# Changing a nanobody against a PBP domain-containing protein

Target, a PBP domain-containing protein from an Acidobacteriota bacterium: MTSAAGAARRGRAGILLALLGWAVAASGEERVYKVVVNATNPVSEIKREQLATLFLNRSSRWSHGPAAAPVDQSLNSPVRTAFCKEVLRLSISGVQSYWQNRIRTDREIPPPVKSSDDEVIAHAEKNKGAVGYVSAAASLPASVKVLAIVE

Starting nanobody, numbered sequentially along the chain: EVQLQASGGGLVQAGGSLRLSCAASGRTSSIYAMAWFRQAPGKEREFVTAIILYFGYDSYTDSVKGRFTISRDNAKNTVYLEMNSLKPEDTAVYYCATHHSSTARKLFREGDFKYWGQGTQVTVSS

Predicted structure:
């Protein structure tokens, strides 16, 4: 009397689902800068337009409440040029015209200028509302983190 | 610890010109902007003009536009006020002051200026 019912398990059909994920441009492939904030800042990403409002003094606060404290690099910094073009959608001369008009019309002043990555990092360490930008290759202490820019 | 030395005041006839200077010393690397204020007899001190030292962006009160020009010499930590077409109502003590860029968003609220010079008298006779 024979009895054998061996069910051969089969089948590992891996179905690759195409996931519609957010296109995160976090490769660093192309930006010469990265945006930095205090590590205690709960924000991990920001829309380009919102980031621009902080640097152009069109908004004075983070969306979660605290005062923002933006800083710029010097006018001749390559990271400044790239940041202004990509985030502010302004040339250096456009940024200068913007602030010349603002100080004359509303007596508003641009963000403070820092002369190096290290000075921007020091500002971000000291101020919980800080936001700045540094060379993409800059080493960051644990007290400072990268903020992703999204569209 | 910034010290400010204002000079160049004097007596001038209406339509005349004067040039004021304000030299900063001490911890000048912390200075973001320098301004001129003036106080006429019996009046409150008022803003005249300011310049952001790094950028050269300037602002003027309306009554002096086109007549007064602020300029800077960053190597000497000095600002100048060229005053032309002077009028009797420009008679005042002129003070220079320094603004230090911390969290301030506006240039010339008087309370935001940290260090002040002693002033220099400008008298415009008719």
């Amino acid at each position: 009397m024979t009895s054998a019912a061996g069910a051969a398990r089969r089948g590992r059909a891996g179905i690759l689902l195409a996931l519609l994920g957010w296109a995160v441009a976090a490769s660093g492939e192309e930006r010469v800068y990265k945006v930095v904030v205090n590590a205690t800042n709960p924000v991990s990403e920001i829309k380009r337009e919102q980031l621009a409002t902080l640097f152009l003094n069109r908004s004075s606060r983070w969306s979660h409440g605290p005062a923002a404290a933006p800083v710029d690099q010097s006018l001749n910094s390559p990271v400044r040029t790239a940041f202004c073009k990509e985030v502010l959608r302004l040339s250096i001369s456009g940024v200068q015209s913007y602030w010349q008009n603002r100080i004359r019309t509303d007596r508003e002043i641009p963000p403070p200028v820092k002369s190096s990555d290290d000075e921007v990092i020091a500002h971000a360490e000291k101020n919980k509302g800080a936001v700045g930008y540094v060379s993409a290759a800059a080493s960051l202490p644990a007290s400072v983190k990268v903020l992703a820019i999204v569209e | 610890e910034v010290q400010l030395q204002a000079s160049g005041g004097g007596l001038v006839q209406a339509g005349g010109s004067l040039r004021l200077s304000c030299a900063a010393s001490g911890r000048t690397s912390s200075i973001y902007a320098m301004a001129w204020f003036r106080q006429a007899p019996g009046k409150e001190r008022e803003f005249v003009t300011a310049i952001i030292l790094y950028f050269g962006y300037d602002s003027y009160t309306d009554s002096v536009k086109g007549r007064f020009t602020i300029s800077r010499d960053n190597a000497k930590n000095t600002v100048y006020l060229e005053m032309n077409s002077l009028k009797p109502e420009d008679t005042a003590v002129y003070y220079c002051a320094t603004h230090h860029s911390s969290t301030a968003r506006k240039l010339f609220r008087e309370g935001d200026f940290k260090y002040w010079g002693q002033g220099t008298q400008v008298t415009v006779s008719s």

All structures and binding effects here are computed predictions, not experimental measurements.

## Y54K/F55L/Y57H/F108V

Is Y54K/F55L/Y57H/F108V a gain-of-affinity mutant?

Prediction: No, it greatly reduces affinity. In the starting binder, Y54, F55 and Y57 together cover target L75, W99, I103, P110 and V113, while F108 rests on target R107. Losing four large aromatic side chains plausibly strips away nonpolar packing, but the mutant cannot be placed reliably, so its contacts are unknown.

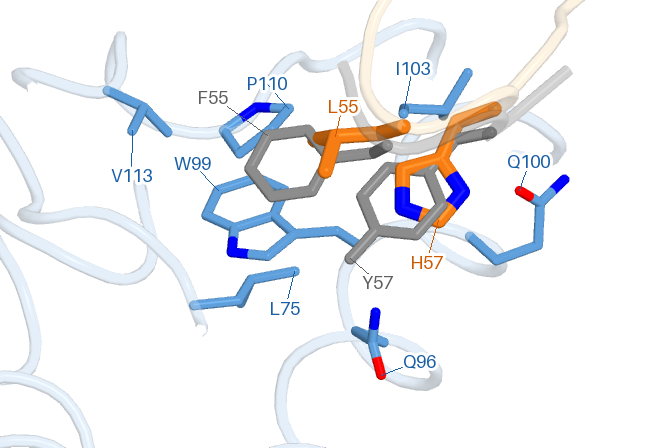
Y57H and F55L near target L75, W99 and P110, with old side chains gray, new ones orange and target residues blue. Each close-up shows one of several predicted models, with close polar atoms joined by dashes; the discussion ignores those that don't recur across predictions.

## Y32M/Y54W/S59V/R105Y

Suppose Y32M/Y54W/S59V/R105Y were present. Would this nanobody become a poorer binder?

Prediction: Yes, a much poorer one. All four original residues hydrogen-bond to the target backbone, at P110, L75, I103 and A68 respectively. Methionine and valine lack the hydroxyls they replace, which may matter, but no dependable binding geometry emerges to check this.

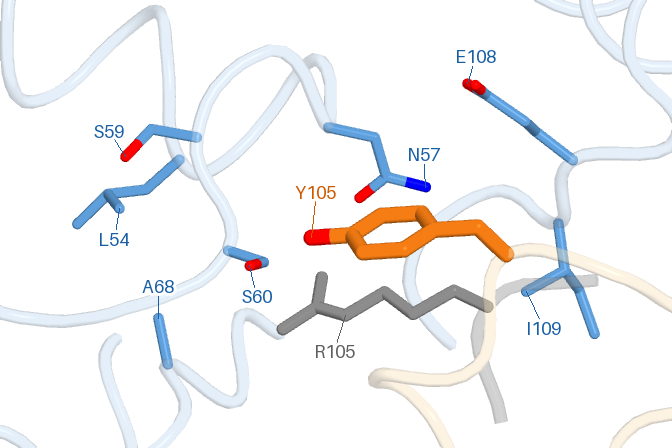
R105Y near target N57, S60, A68 and I109.

## Y32R/D58N/S102G/L107P

Is the Y32R/D58N/S102G/L107P mutant worse at binding than the running best?

Prediction: Yes, it is worse. Binder R32 keeps the bond to target P110, and G102 gives up only a faint contact. However, D58N removes a salt bridge to target R104. Proline has no backbone NH, and L107P loses the backbone bond to target R107 along with packing on I103 and I109. These two changes seem the likelier causes.

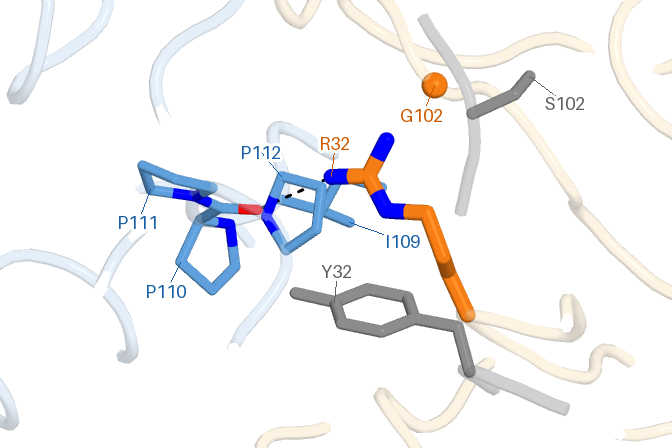
Y32R and S102G near target I109, P110 and P112.

## F55Y/K106R

How would you describe the impact of F55Y/K106R on binding?

Prediction: Positive, most likely. Binder Y55 keeps the ring's contacts with target L75, P110 and V113 and adds a hydrogen bond to target R80. Binder K106 lay against target E108, which R106 only brushes. The new hydroxyl is the more plausible source of the gain, though neither change is tested alone. Both carry forward in the new running best.

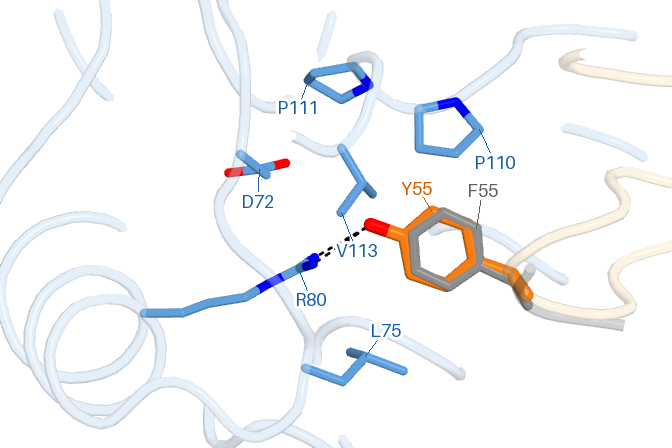
F55Y among target L75, R80, P110 and V113.

## Y57F/S102P/L107M/F113Y

Does Y57F/S102P/L107M/F113Y bring a gain of affinity?

Prediction: Yes, affinity improves. In the running best, L107 only grazes target R107. M107 packs against target I103, R107 and I109 and pairs with the R107 backbone, perhaps helped by its flexibility. Binder F57 holds target W99, Q100 and I103 without a hydroxyl, P102 touches the target lightly, and Y113 makes no lasting contact. The credit cannot be divided, and all four changes join the running best.

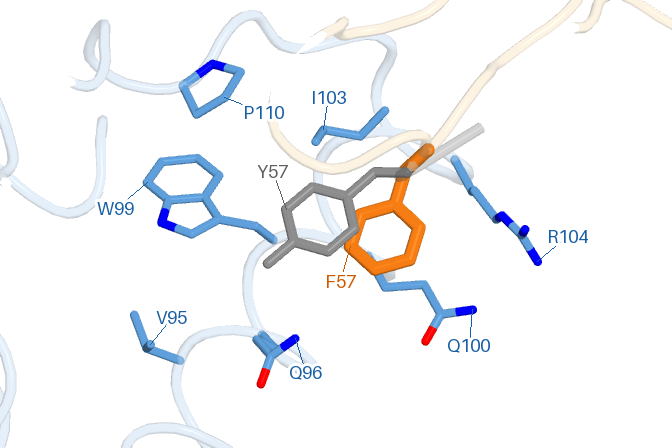
Y57F beside target W99, Q100 and I103.

## R105W/R106G

Suppose R105W/R106G were present. Would the binder be poorer for it?

Prediction: Yes, poorer. Binder R105 hydrogen-bonds to target N57 and the I109 backbone, and R106 now forms a salt bridge with target E108. W105 finds no stable contact, G106 cannot form the bridge, and the binder shifts position. This suggests that long, basic side chains suit this stretch.

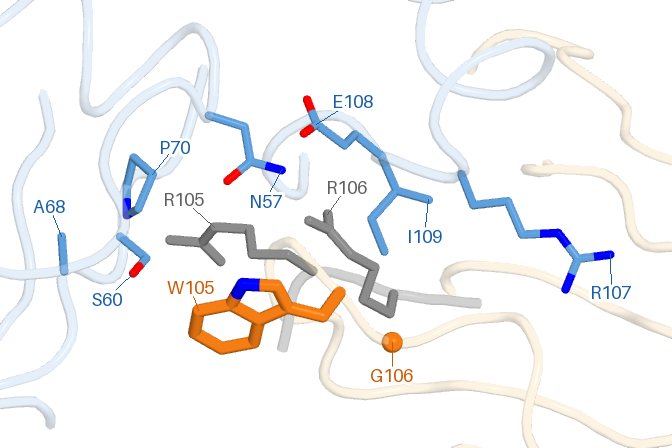
R105W and R106G near target N57, E108 and I109.

## Y32N/Y54V/H99N/M107F

Does Y32N/Y54V/H99N/M107F bind worse than the running best?

Prediction: Yes, far worse. Y32N loses a hydrogen bond to target K114, Y54V loses one to the target L75 backbone, and H99N lets go of target I109. Binder F107 retains methionine's contacts, so the three smaller side chains are the likelier problem.

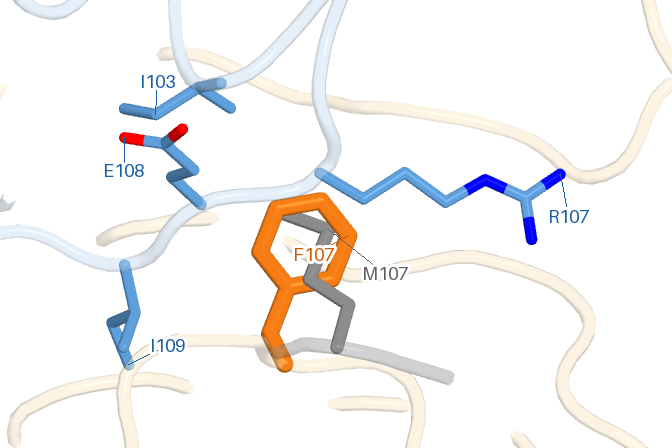
M107F among target I103, R107, E108 and I109.

## Y54E/D58I/H99Y/P102S

What impact would you expect Y54E/D58I/H99Y/P102S to have on binding?

Prediction: Strongly negative, most likely. The contacts explain little: binder E54 still bonds to target L75, Y99 still meets target I109, and positions 58 and 102 remain marginal. A charge beside nonpolar target L75 and V113 may be costly, as may binder I52 losing its hold on target I103 and P110.

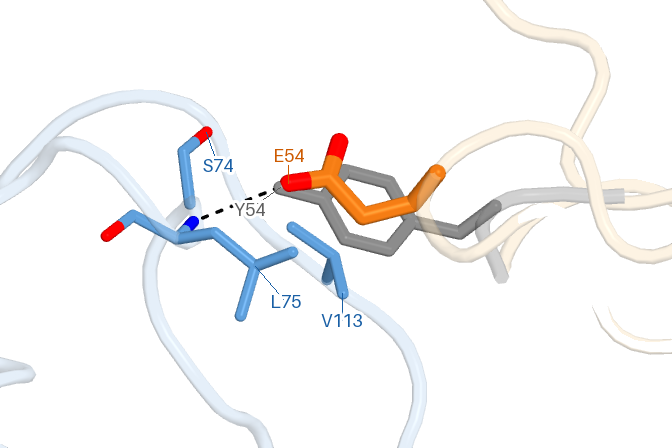
Y54E beside target S74, L75 and V113.

## Y32E/I52V/S59N/R106K

Is Y32E/I52V/S59N/R106K a gain-of-affinity mutant?

Prediction: No, affinity is about unchanged. Binder V52 keeps target I103 and P110, N59 preserves the bonds to the target backbone at I103 and R104, and K106 maintains the salt bridge to target E108. These conservative swaps appear to do the same jobs. Y32E loses the bond to target K114, suggesting that it is dispensable. The running best stays as it is.

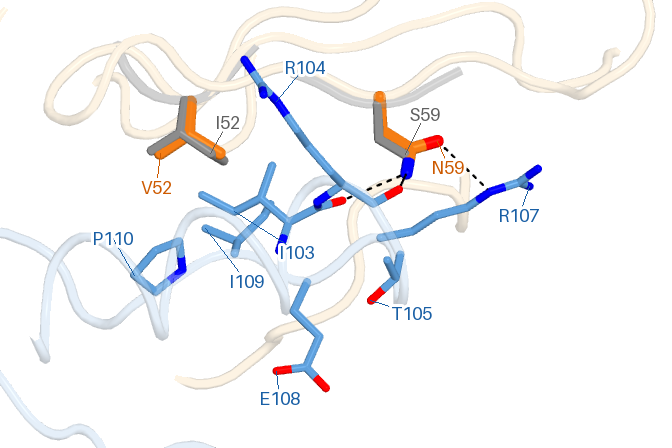
S59N and I52V near target I103, R104, R107 and P110.

## D58N/R105Y

Suppose D58N/R105Y were present. Would this become a poorer binder?

Prediction: Yes, a much poorer one. Binder position 58 hardly meets the target before or after. Y105 lies against target N57 and S60 but loses the hydrogen bonds to N57 and the I109 backbone, as well as the contact with P70. That points to the missing arginine, without excluding D58N.

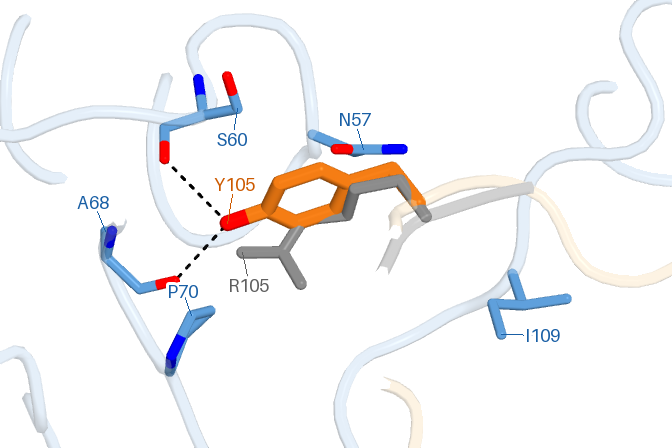
R105Y near target N57, S60, P70 and I109.

## I52T/Y54F/D58Y/R105H

Is the I52T/Y54F/D58Y/R105H mutant a worse binder than the running best?

Prediction: Yes, it is far worse. I52T gives up close packing on target I103, I109 and P110, a nonpolar patch that probably suits threonine poorly. Y54F removes a hydroxyl and the bond to the target L75 backbone. Binder H105 keeps the backbone pairing with target I109 but loses the N57 bond and P70 contact, while Y58 stays peripheral.

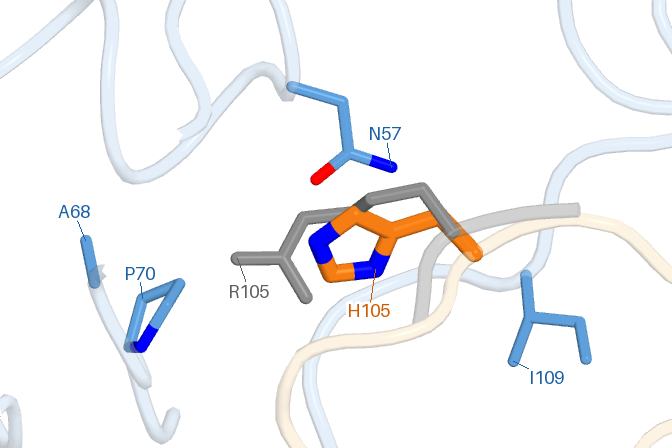
R105H near target N57, P70 and I109.

## A33I/F57L/P102K/A104Y

How would you describe the effect of A33I/F57L/P102K/A104Y on binding?

Prediction: Very negative, most likely. The contacts do not show why. Binder L57 meets target W99, Q100 and I103 as phenylalanine did, I33 and Y104 gain packing on target I109, and K102 loses only glancing contacts. Added bulk, a lost ring or a less rigid loop could each contribute.

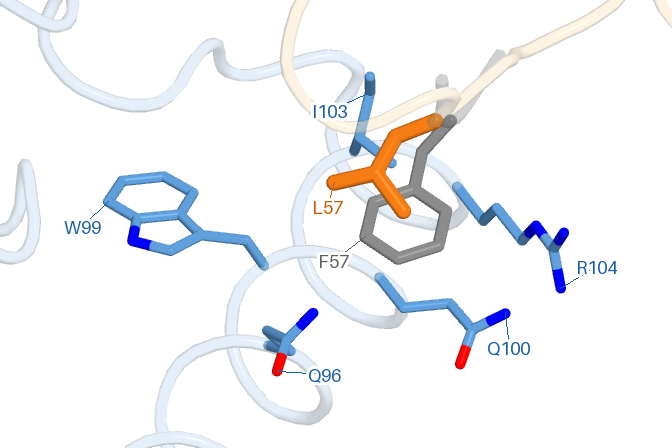
F57L beside target W99, Q100 and I103.

## A33M/Y54V/D58W/T103V

Does A33M/Y54V/D58W/T103V raise affinity?

Prediction: No, it sharply reduces affinity. Binder M33 gains packing on target I109, V103 keeps target A67 and A69, and W58 only skims the surface. The clearest loss comes with Y54V, which still reaches target V113 but neither packs against nor bonds to L75, probably because valine is short and lacks a hydroxyl.

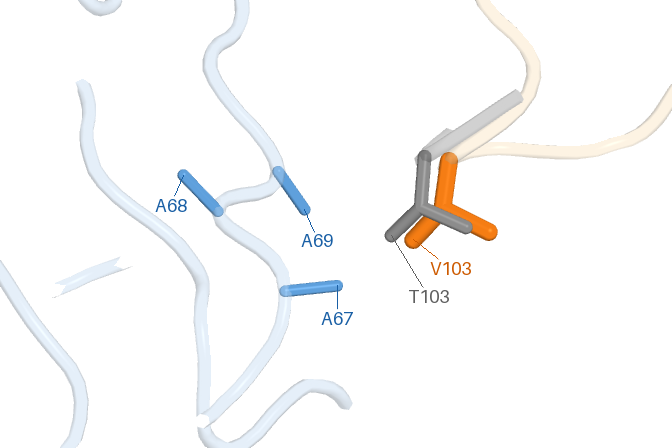
T103V beside target A67, A68 and A69.

## S59D/A104Y

Suppose the binder carried S59D/A104Y. Would it bind more poorly?

Prediction: Yes, much more poorly. Binder D59 gains a salt bridge to target R107 but loses serine's bonds to the target backbone at I103 and R104. Binder Y60 and D62 also lose their links to R107, and Y104 finds no steady partner. Serine and asparagine can donate hydrogen bonds whereas aspartate cannot, a possible explanation, although A104Y may share the blame.

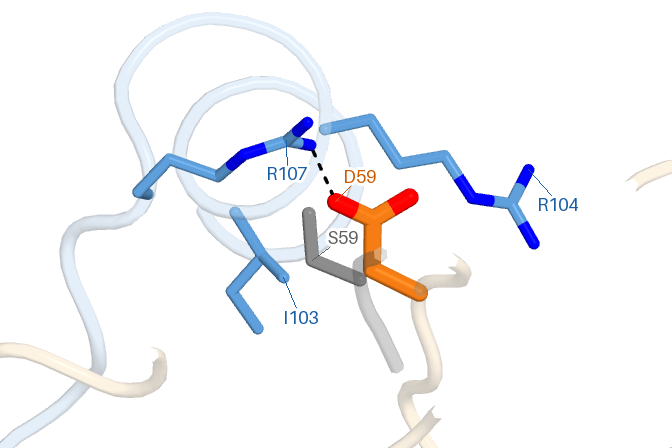
S59D near target I103, R104 and R107.

## Y54E/F57Y

Is Y54E/F57Y worse at binding the target than the running best?

Prediction: Yes, it is much worse. F57Y restores the starting tyrosine and keeps the packing on target W99, Q100 and I103. Binder E54 loses both its packing and its hydrogen bond at target L75, retaining only V113. Trading a ring for a charge on this nonpolar surface is the more probable cause.

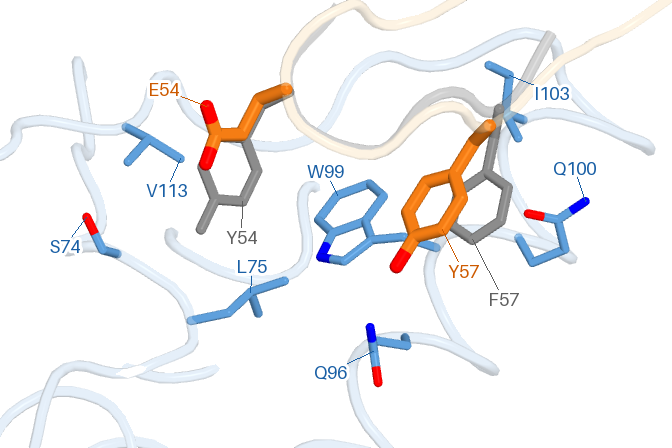
F57Y and Y54E near target L75, W99, I103 and V113.

## Y54R/F57A/H99N/T103S

How would you judge the impact of Y54R/F57A/H99N/T103S on binding?

Prediction: Strongly negative, most likely. Y54R loses target V113 and the bond to L75, and F57A no longer reaches target W99. H99N releases target I109, and T103S releases target A67 and A69. The binder settles differently, plausibly because several supports vanish together.

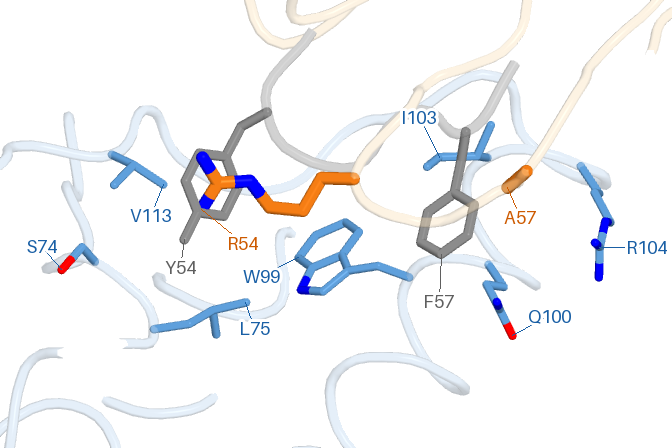
F57A and Y54R near target L75, W99, I103 and V113.

## F55Y/Y57F/S102P/K106R/L107M/F113Y

The best design overall combines F55Y/K106R with Y57F/S102P/L107M/F113Y. Its interface is modelled with confidence, and it is predicted to bind far better than the starting nanobody.

Final sequence: EVQLQASGGGLVQAGGSLRLSCAASGRTSSIYAMAWFRQAPGKEREFVTAIILYYGFDSYTDSVKGRFTISRDNAKNTVYLEMNSLKPEDTAVYYCATHHSPTARRMFREGDYKYWGQGTQVTVSS

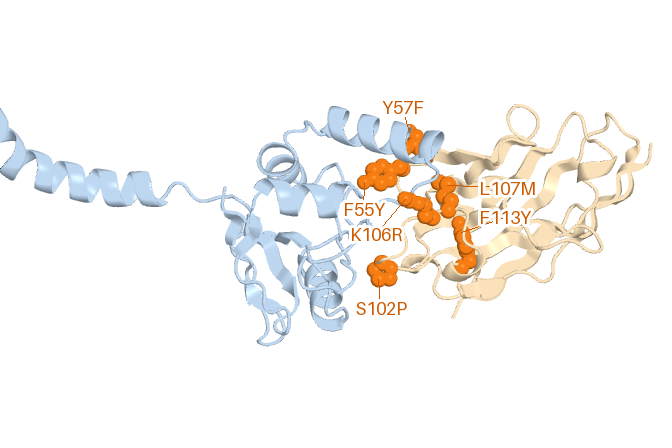
The final complex, with the target pale blue, the binder pale orange and side chains that differ from the start as orange spheres.

## What does this target want from a binder?

The predictions favor nonpolar packing edged with hydrogen bonds, though every mutant combines changes, so individual preferences are inferences. Tyrosines at binder positions 54 and 55 cover target L75 and V113 while bonding to the L75 backbone and R80. An aromatic ring at 57 meets target W99. Isoleucine or valine at 52, histidine at 99 and methionine at 107 share the patch formed by target I103, I109 and P110.

At the polar contacts, they favor a small hydrogen-bond donor at binder position 59, arginine at 105 beside target N57, and arginine or lysine at 106 opposite target E108. Binder positions 105 and 107 also pair their backbones with target I109 and R107.

They disfavor mutants that replace binder Y54 or R105, shrink 57, enlarge A33 or A104, or put threonine at 52, aspartate at 59 or proline at 107.